# Editing a minibinder against an ImmA/IrrE family peptidase

A glutamate juts from a β-strand of the target, an ImmA/IrrE family metallo-endopeptidase from Enterococcus. Around it, the site offers backbone for strand pairing, a hydrophobic patch and several small polar side chains.

Target sequence: MYNDEEAILEVLKLVKIHETADPYKLAKYCDYDIIETTLTDRTWGQMVRSNRCCTIFIDINLPEPIKKFVLAHELAHCRLHKGHSTPFYRNITSSTISKKEAQANVFALNLLLMSVEERATMTNFEIVNFLGLPEEFERFL

Starting minibinder, 66 residues: RHIRITDENYPAYAEVGAELFAEVGYVLDPDGELPIEEQFVNQLYLEPGLAFPIDELVRERARARQ

Predicted starting complex, target first:
Amino acid sequence: MYNDEEAILEVLKLVKIHETADPYKLAKYCDYDIIETTLTDRTWGQMVRSNRCCTIFIDINLPEPIKKFVLAHELAHCRLHKGHSTPFYRNITSSTISKKEAQANVFALNLLLMSVEERATMTNFEIVNFLGLPEEFERFL
Amino acid sequence: RHIRITDENYPAYAEVGAELFAEVGYVLDPDGELPIEEQFVNQLYLEPGLAFPIDELVRERARARQ
Repeated sequence: MYNDEEAILEVLKLVKIHETADPYKLAKYCDYDIIETTLTDRTWGQMVRSNRCCTIFIDINLPEPIKKFVLAHELAHCRLHKGHSTPFYRNITSSTISKKEAQANVFALNLLLMSVEERATMTNFEIVNFLGLPEEFERFL
Repeated sequence: RHIRITDENYPAYAEVGAELFAEVGYVLDPDGELPIEEQFVNQLYLEPGLAFPIDELVRERARARQ
């Protein structure tokens, strides 16, 4: 189980301020732009910061549950990782994932979990399946 | 803003994108080593603000054809 206090506190702050856990609404309230288009080189998403604006790219060909997670993951970069644009590659099974990428996954899962009322009765495997994510994301719960 | 560029509407975005990218000195090269779609996205990563005037022109041209 990942325990990232900074990521969890930021999720709670955003949800309290904006009264929603919907990552699409949160991006709009934060004035972040979303561009869906075909991304290449096995990239699911990417955050780019230009002129104080955060722009979130999402591969338009992903299933909707995956798009929602990718948006939440890139939202974490906008909130917590202001200095860099980092591609979100589909190959997250490696134990060599960077700390910032792992932190973004923790942020995203905790945000999406805010909408799962039954989570106290679910295993981590059941939560990942309920969210429509690959089973590899269980490790960040 | 939330812009969606699908395979179906991509040609309109590529046409306008080629025009606007050229104004900032970037010419899409269909004979280059990278696929043209990859060149388009790479340029958007460098100048994401151009996506918005591209989207506006695509929408304007679509209305003019009605």

All structures and binding effects here are computed estimates, untested by experiment.

In the starting model, binder residues R1 to I5 run alongside target residues D33 to T37, while the binder's second and third helices cover the surface around target I35, V48 and F57. Each variant is compared with the parent sequence, the best design so far, and its edits are carried forward only if it improves on that parent.

## 1. Y45L

Is a colleague right to suspect that Y45L binds more poorly than the starting design? No, predicted binding is comparable. In the binder's second helix, tyrosine rests against target Q46, V48 and F57, whereas leucine keeps only F57. The ring's wider reach therefore seems to add little. The parent sequence is unchanged.

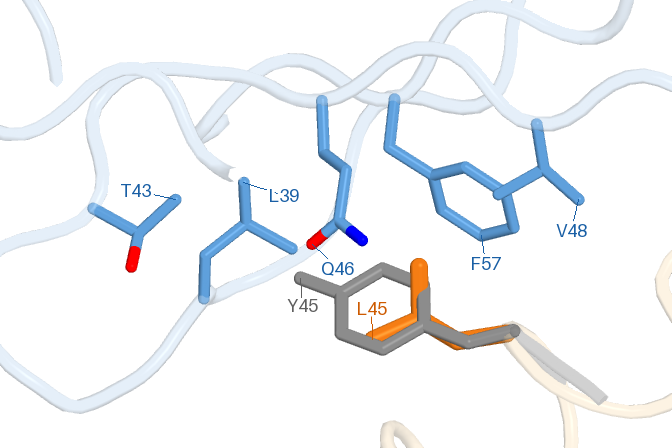
Y45L, with the old side chain in gray, the new one in orange and target residues, including Q46, V48 and F57, in blue. Throughout, dashed lines are the polar contacts of just the one model drawn; a bond that most other predictions lack is treated as absent in the text.

## 2. R1F and R4W

How do R1F and R4W alter the interaction? It is predicted to be greatly diminished. Binder R1 makes backbone-mediated hydrogen bonds with target D33 and I34, and R4 forms a salt bridge with target E36. With aromatic residues at both positions, the binder cannot be placed reliably. Losing the charge pair is a plausible cause, although this variant cannot separate the edits.

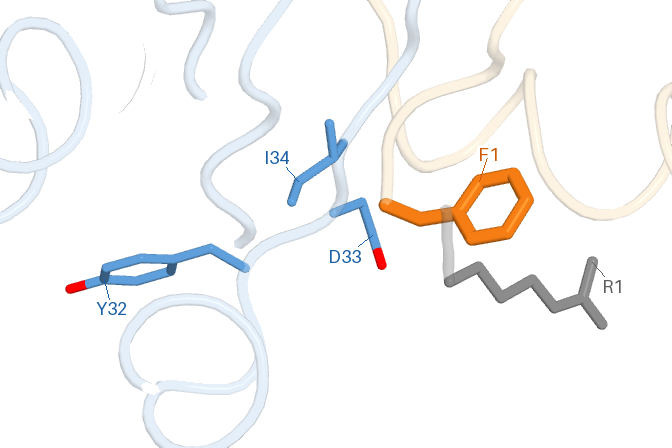
R1F laid onto the parent's pose, beside target Y32, D33 and I34.

## 3. R4V, I5L and L44M

Do R4V, I5L and L44M render the binder less effective? Yes, far less effective in the prediction, which finds no dependable binding arrangement. Valine cannot reproduce the salt bridge from binder R4 to target E36. The other edits reshape the side chains that meet target T37, from the strand, and F57, from the second helix. Any of them could contribute.

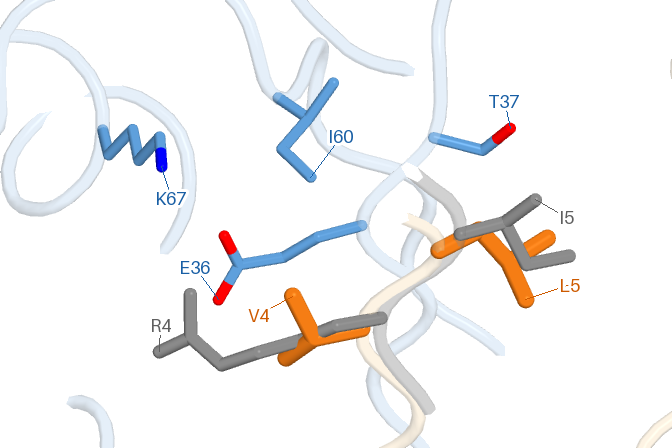
I5L and R4V with target E36, T37, I60 and K67.

## 4. V24N and Y45K

Would V24N with Y45K disrupt binding? No, the pair enhances predicted binding. Like tyrosine, binder K45 lies against target Q46 and F57; it gives up V48 but adds a hydrogen bond to Q46. Lysine's greasy stem and polar tip may suit this mixed surface.

Binder position 24, in the first helix, has no persistent target contact before or after, but an indirect contribution remains possible. Elsewhere, binder P48 loses contact with target F57, and binder F52 with target D33. Both edits enter the parent sequence.

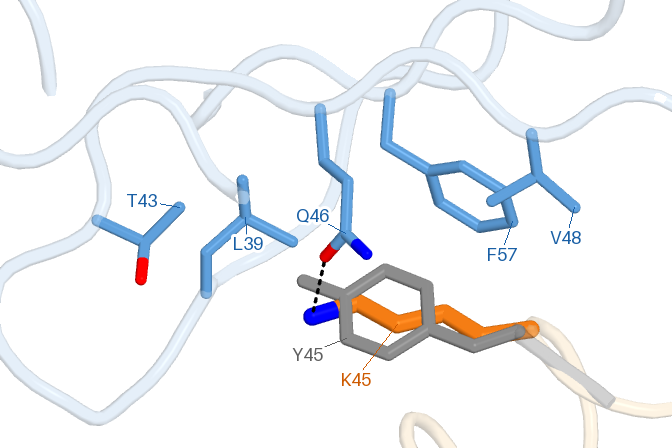
Y45K among target L39, T43, Q46, V48 and F57.

## 5. I3R, V41F and L44F

Could I3R, V41F and L44F cost the binder some grip? Yes, the modelled grip loosens drastically, leaving no trustworthy complex. Binder I3 pairs through its backbone with target I34 and E36. In the second helix, V41 grazes target T37 to L39, and L44 sits against target I35 and F57. The new rings may crowd that surface, or arginine may unsettle the strand.

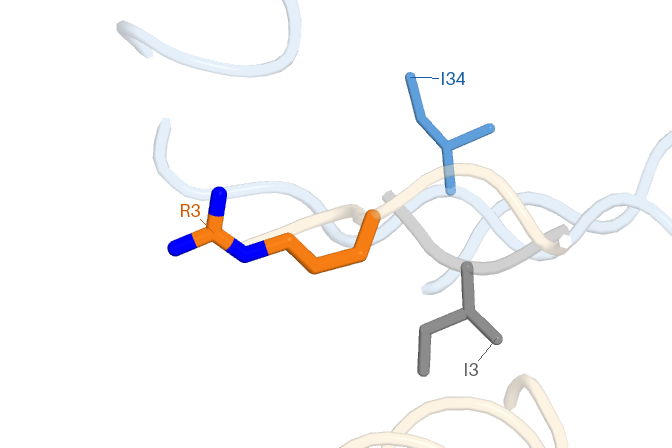
I3R superimposed on the parent's pose, near target I34.

## 6. I3N, R4V and T6V

Is it true that the variant with I3N, R4V and T6V binds more poorly? Yes, it is predicted to bind far more poorly, and its position is uncertain. In the parent sequence, I3 pairs with the target strand, R4 engages target E36, and loop residue T6 touches target I60. The missing positive charge and asparagine's weak preference for strands are both possible causes.

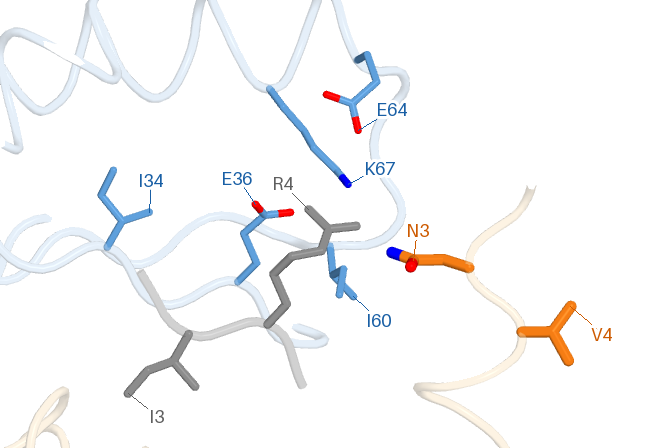
R4V and I3N laid onto the parent's pose, with target I34, E36, I60 and K67.

## 7. R1P and H2R

What do R1P and H2R do to the interaction? They sharply diminish it in the model, and no clear placement emerges. Binder R1 begins the strand pairing, while H2 nestles against target Y24, I34 and E36 and hydrogen-bonds to E36. Proline may constrain the chain end awkwardly, and arginine may fit poorly where a compact ring sits.

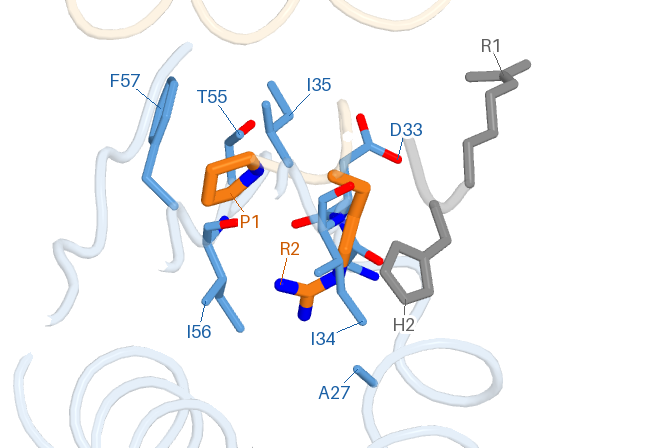
H2R and R1P overlaid on the parent's pose, with target residues including Y32, D33, I34 and I35.

## 8. R4Y and K45I

Do R4Y and K45I make the binder less effective? Yes, predicted binding is weaker. Binder Y4 still leans on target E36 but forms no salt bridge, and I45 keeps target F57 while losing Q46. Either lost polar interaction could matter.

Neighboring contacts shift too. Binder I5 trades packing against target T37 for a backbone hydrogen bond, T6 leaves target I60, P48 regains target F57, and E38 moves away from the like charge of target D41. The parent sequence keeps R4 and K45.

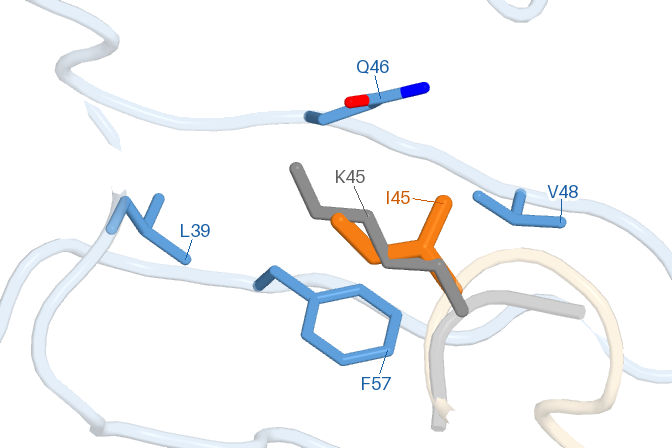
K45I with target L39, Q46, V48 and F57.

## 9. V41N

Would V41N disrupt binding? Yes, predicted binding is severely disrupted, with no reliable docked arrangement. Binder V41 only brushes target T37, T38 and L39, so its contacts hardly explain so large an effect. A nonpolar side chain here may help seat the second helix, in a space where asparagine's amide would lack partners.

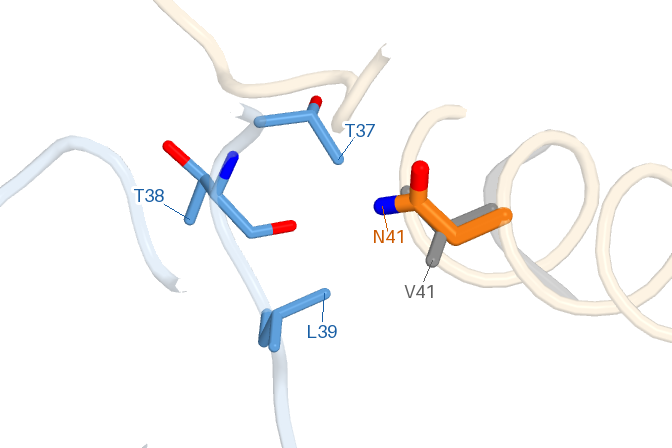
V41N laid onto the parent's pose, beside target T37, T38 and L39.

## 10. R4L, I5D and D7N

Could R4L, I5D and D7N loosen the binder's hold? Yes, the computed hold is far weaker, and the complex is poorly defined. Leucine removes the charge that pairs with target E36. Aspartate puts a negative charge at binder position 5, whose backbone bonds to that same glutamate, so repulsion is plausible. Binder loop residue D7 only skims target T38, and its share is unknown.

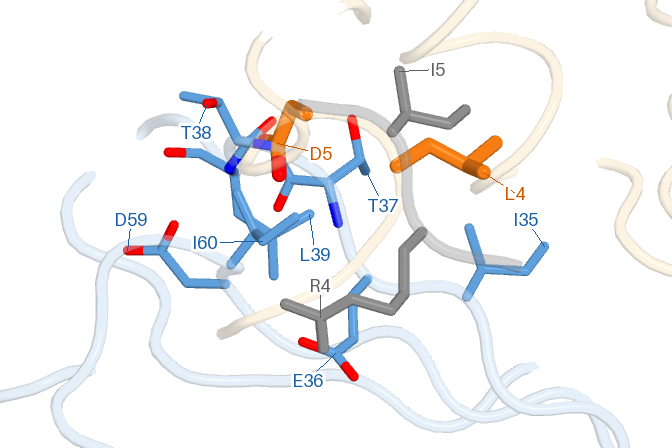
R4L and I5D placed on the parent's pose, with target residues including E36, T37, T38 and I60.

## 11. R4W

Is a colleague correct that R4W alone binds more poorly than the parent sequence? Yes, far more poorly by prediction, with no settled placement. This variant isolates the binder strand position that both lies against target E36 and pairs with its charge. Tryptophan cannot make the salt bridge. Its bulk may hurt as well, since the variant carrying tyrosine here still gives a defined complex.

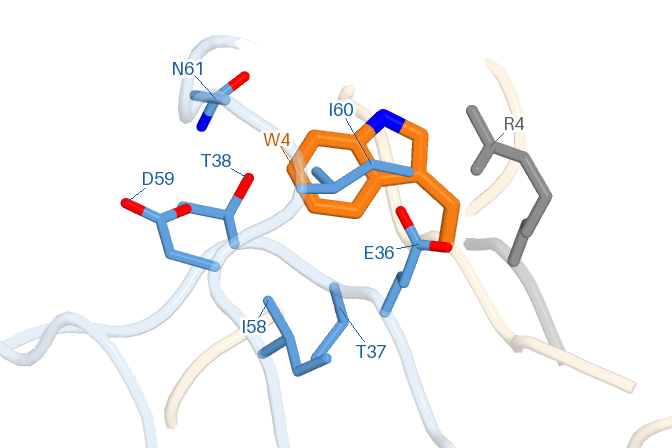
R4W overlaid on the parent's pose, with target residues including E36, T37, D59 and I60.

## 12. I3H

How does I3H change the interaction? The modelled interaction is greatly diminished, and the binder's location becomes unclear. Binder I3 bonds to target I34 and E36 through backbone atoms that histidine also has, so these contacts do not explain the result. Isoleucine's branched, hydrophobic side chain may hold the strand in shape for pairing.

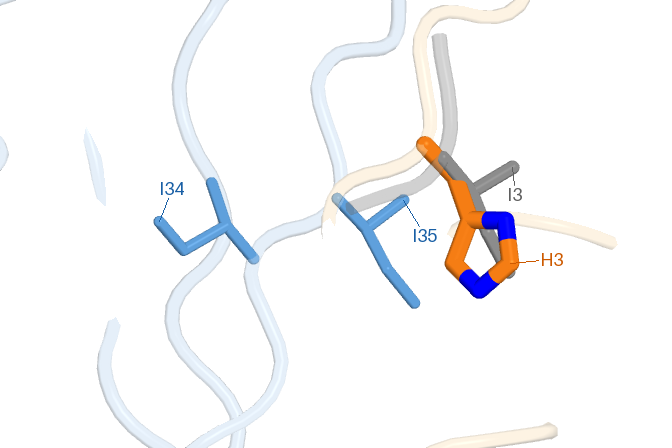
I3H beside target I34 and I35.

## 13. K45M

Does K45M render the binder less effective? No, it is predicted to be about equally effective. Methionine loses the hydrogen bond to target Q46, stays against Q46 and F57, and reaches V48. Extra packing may offset the lost bond, or that bond may contribute little. The parent sequence retains K45.

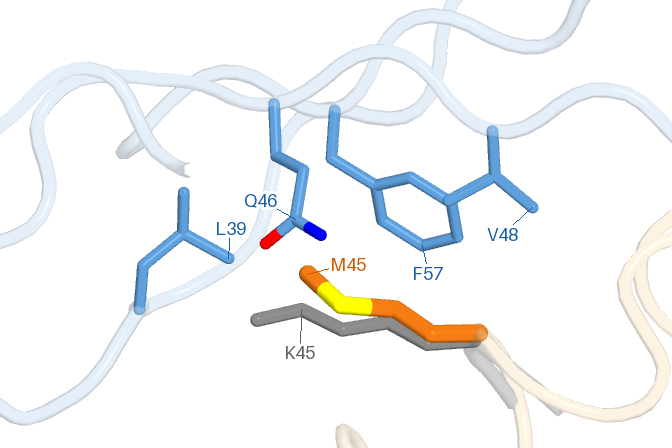
K45M with target L39, Q46, V48 and F57.

## 14. H2Y and N42Q

Would H2Y with N42Q disturb binding? Yes, computed binding is badly disrupted, and no credible complex forms. Tyrosine may be too large to copy binder H2's fit against target Y24 and I34 and its hydrogen bond to E36. Binder N42, in the second helix, makes no lasting target contact, but its edit could act through the fold.

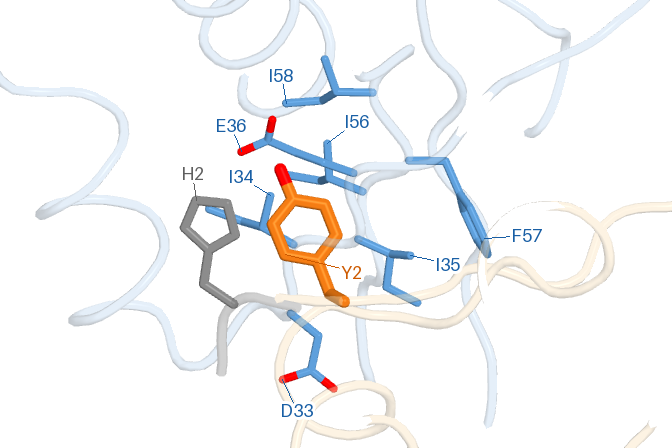
H2Y laid onto the parent's pose, with target residues including D33, I34, I35 and E36.

## 15. I5N, T6V and A51S

Could I5N, T6V and A51S cost the binder some grip? Yes, the predicted grip loosens greatly, and the new contacts cannot be assigned. Binder I5 lies against target T37, T6 against target I60, and A51, in the third helix, against target I35. Making positions 5 and 51 polar may spoil their packing, though no edit is tested alone.

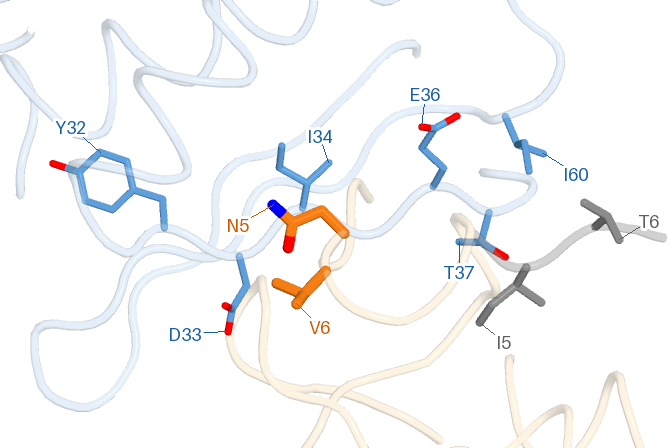
I5N and T6V superimposed on the parent's pose, with target residues including E36, T37 and I60.

## 16. P48H

Is it true that P48H binds more poorly than the parent sequence? Yes, predicted binding is much poorer, with no secure placement. In the binder's third helix, proline fits against target S50 and T55. Histidine is larger and frees the backbone, so crowding or a change in local helix geometry could be responsible.

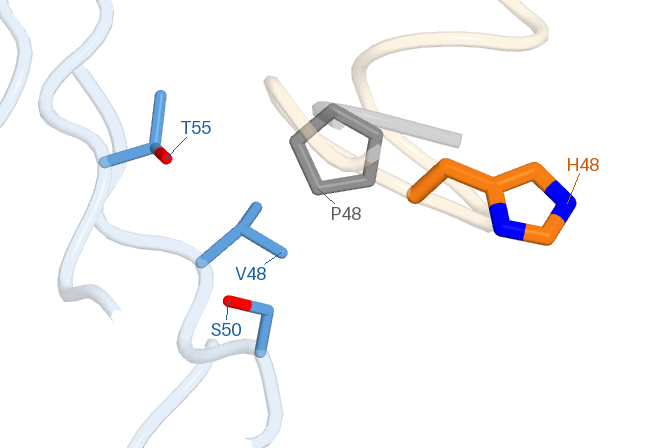
P48H with target V48, S50 and T55.

## 17. F52V

How does F52V alter the interaction? It is predicted to be enhanced. In the parent sequence, this third-helix phenylalanine has no consistent target contact, and valine just reaches target D33. Meanwhile, binder I5 and T6 lose their packing against target T37 and I60, respectively. These contacts do not account for the gain, though a smaller side chain may let the helix settle better. F52V is carried forward.

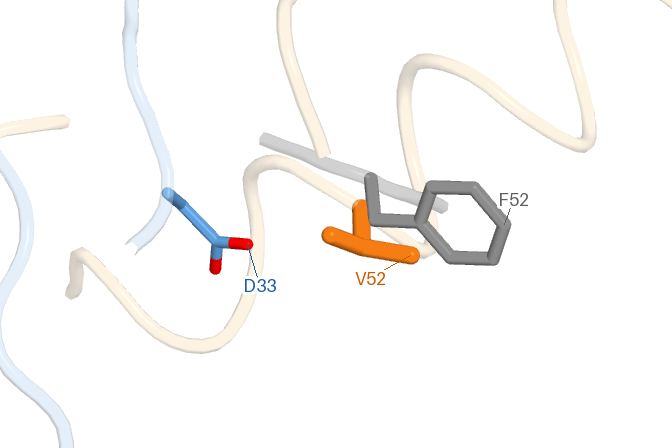
F52V beside target D33.

## 18. Y10F, E37Q and G49E

Do Y10F, E37Q and G49E make the binder less effective? No, the model makes it more effective. None of the replaced residues holds a stable target contact. Now binder Q37, in the second helix, hydrogen-bonds to target T37 and the backbone of T38, while binder E49, in the third, hydrogen-bonds to target S50.

Binder F10, in the first helix, stays out of steady contact, and V41 eases away from target T37. The new bonds plausibly explain the gain, but the credit belongs to the set. All three edits join the parent sequence.

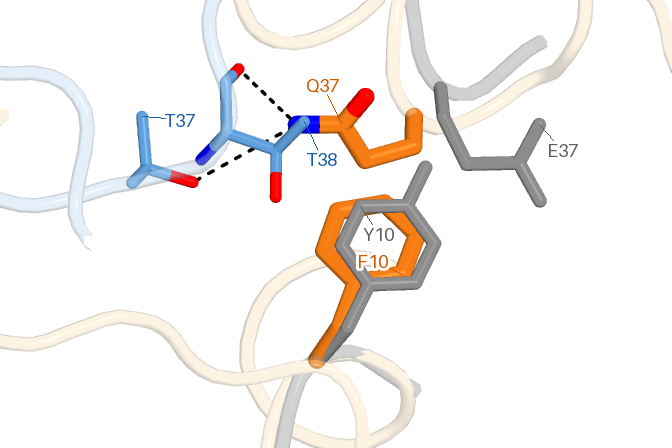
E37Q and Y10F, shown with target T37 and T38.

## 19. V41E and E49D

Would V41E with E49D disrupt binding? Yes, severe disruption is predicted, and the binder has no well-defined position. Glutamate puts a charge where binder V41 lightly meets target T37 to L39; as with V41N, polarity may be unwelcome there. The shorter aspartate at binder position 49 may also fall short of target S50. Neither edit is kept.

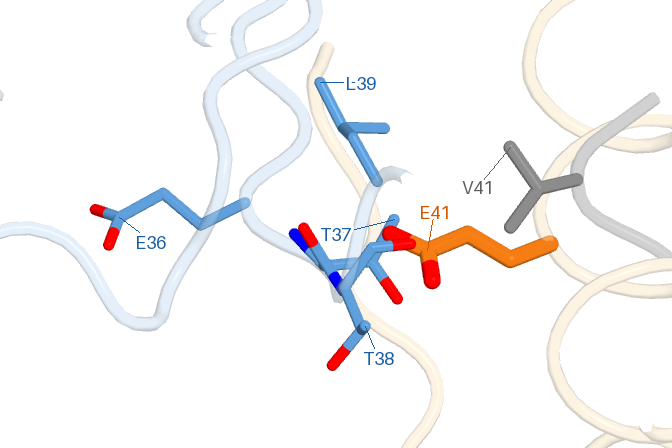
V41E laid onto the parent's pose, with target E36, T37, T38 and L39.

## What this target wants from a binder

The best design carries Y10F, V24N, E37Q, Y45K, G49E and F52V, and its predicted binding is far better than that of the start.

Final sequence: RHIRITDENFPAYAEVGAELFAENGYVLDPDGELPIQEQFVNQLKLEPELAVPIDELVRERARARQ

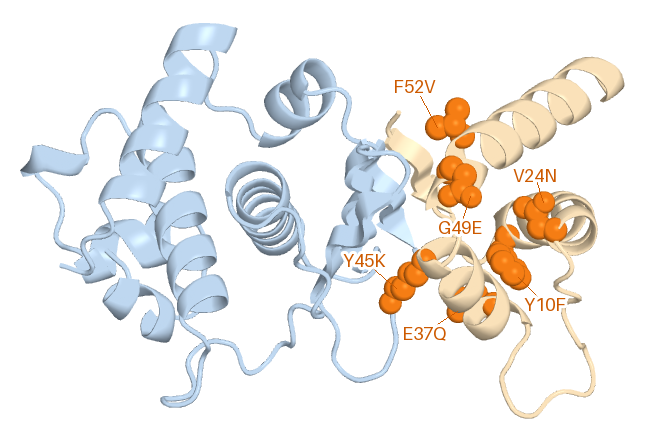
The final complex, with the target in pale blue, the binder in pale orange and side chains that differ from the start as orange spheres.

The predictions favor a binder strand that pairs with the backbone of target I34 and E36. Binder H2 and R4 both engage target E36, through a compact hydrogen-bonding ring and a long, positively charged side chain. Isoleucine is favored at binder positions 3 and 5. Single edits support I3 and R4 directly, while the case for R1, H2 and I5 rests on combined edits.

In the binder's helices, the models favor modestly sized nonpolar residues: V41 near target T37 to L39, L44 against I35 and F57, P48 against V48, S50 and T55, and A51 against I35. Binder position 45 is more tolerant, with leucine matching tyrosine and methionine matching lysine, each touching target F57. Valine is preferred to phenylalanine at position 52. Binder Q37 and E49 supply hydrogen bonds to target T37, T38 and S50, although their separate benefits are unknown.

The predictions argue against removing the charge at binder position 4, making positions 3 or 41 polar, or replacing P48 with something as bulky as histidine. They favor keeping the paired strand and compact hydrophobic contacts intact, with polar partners added around them.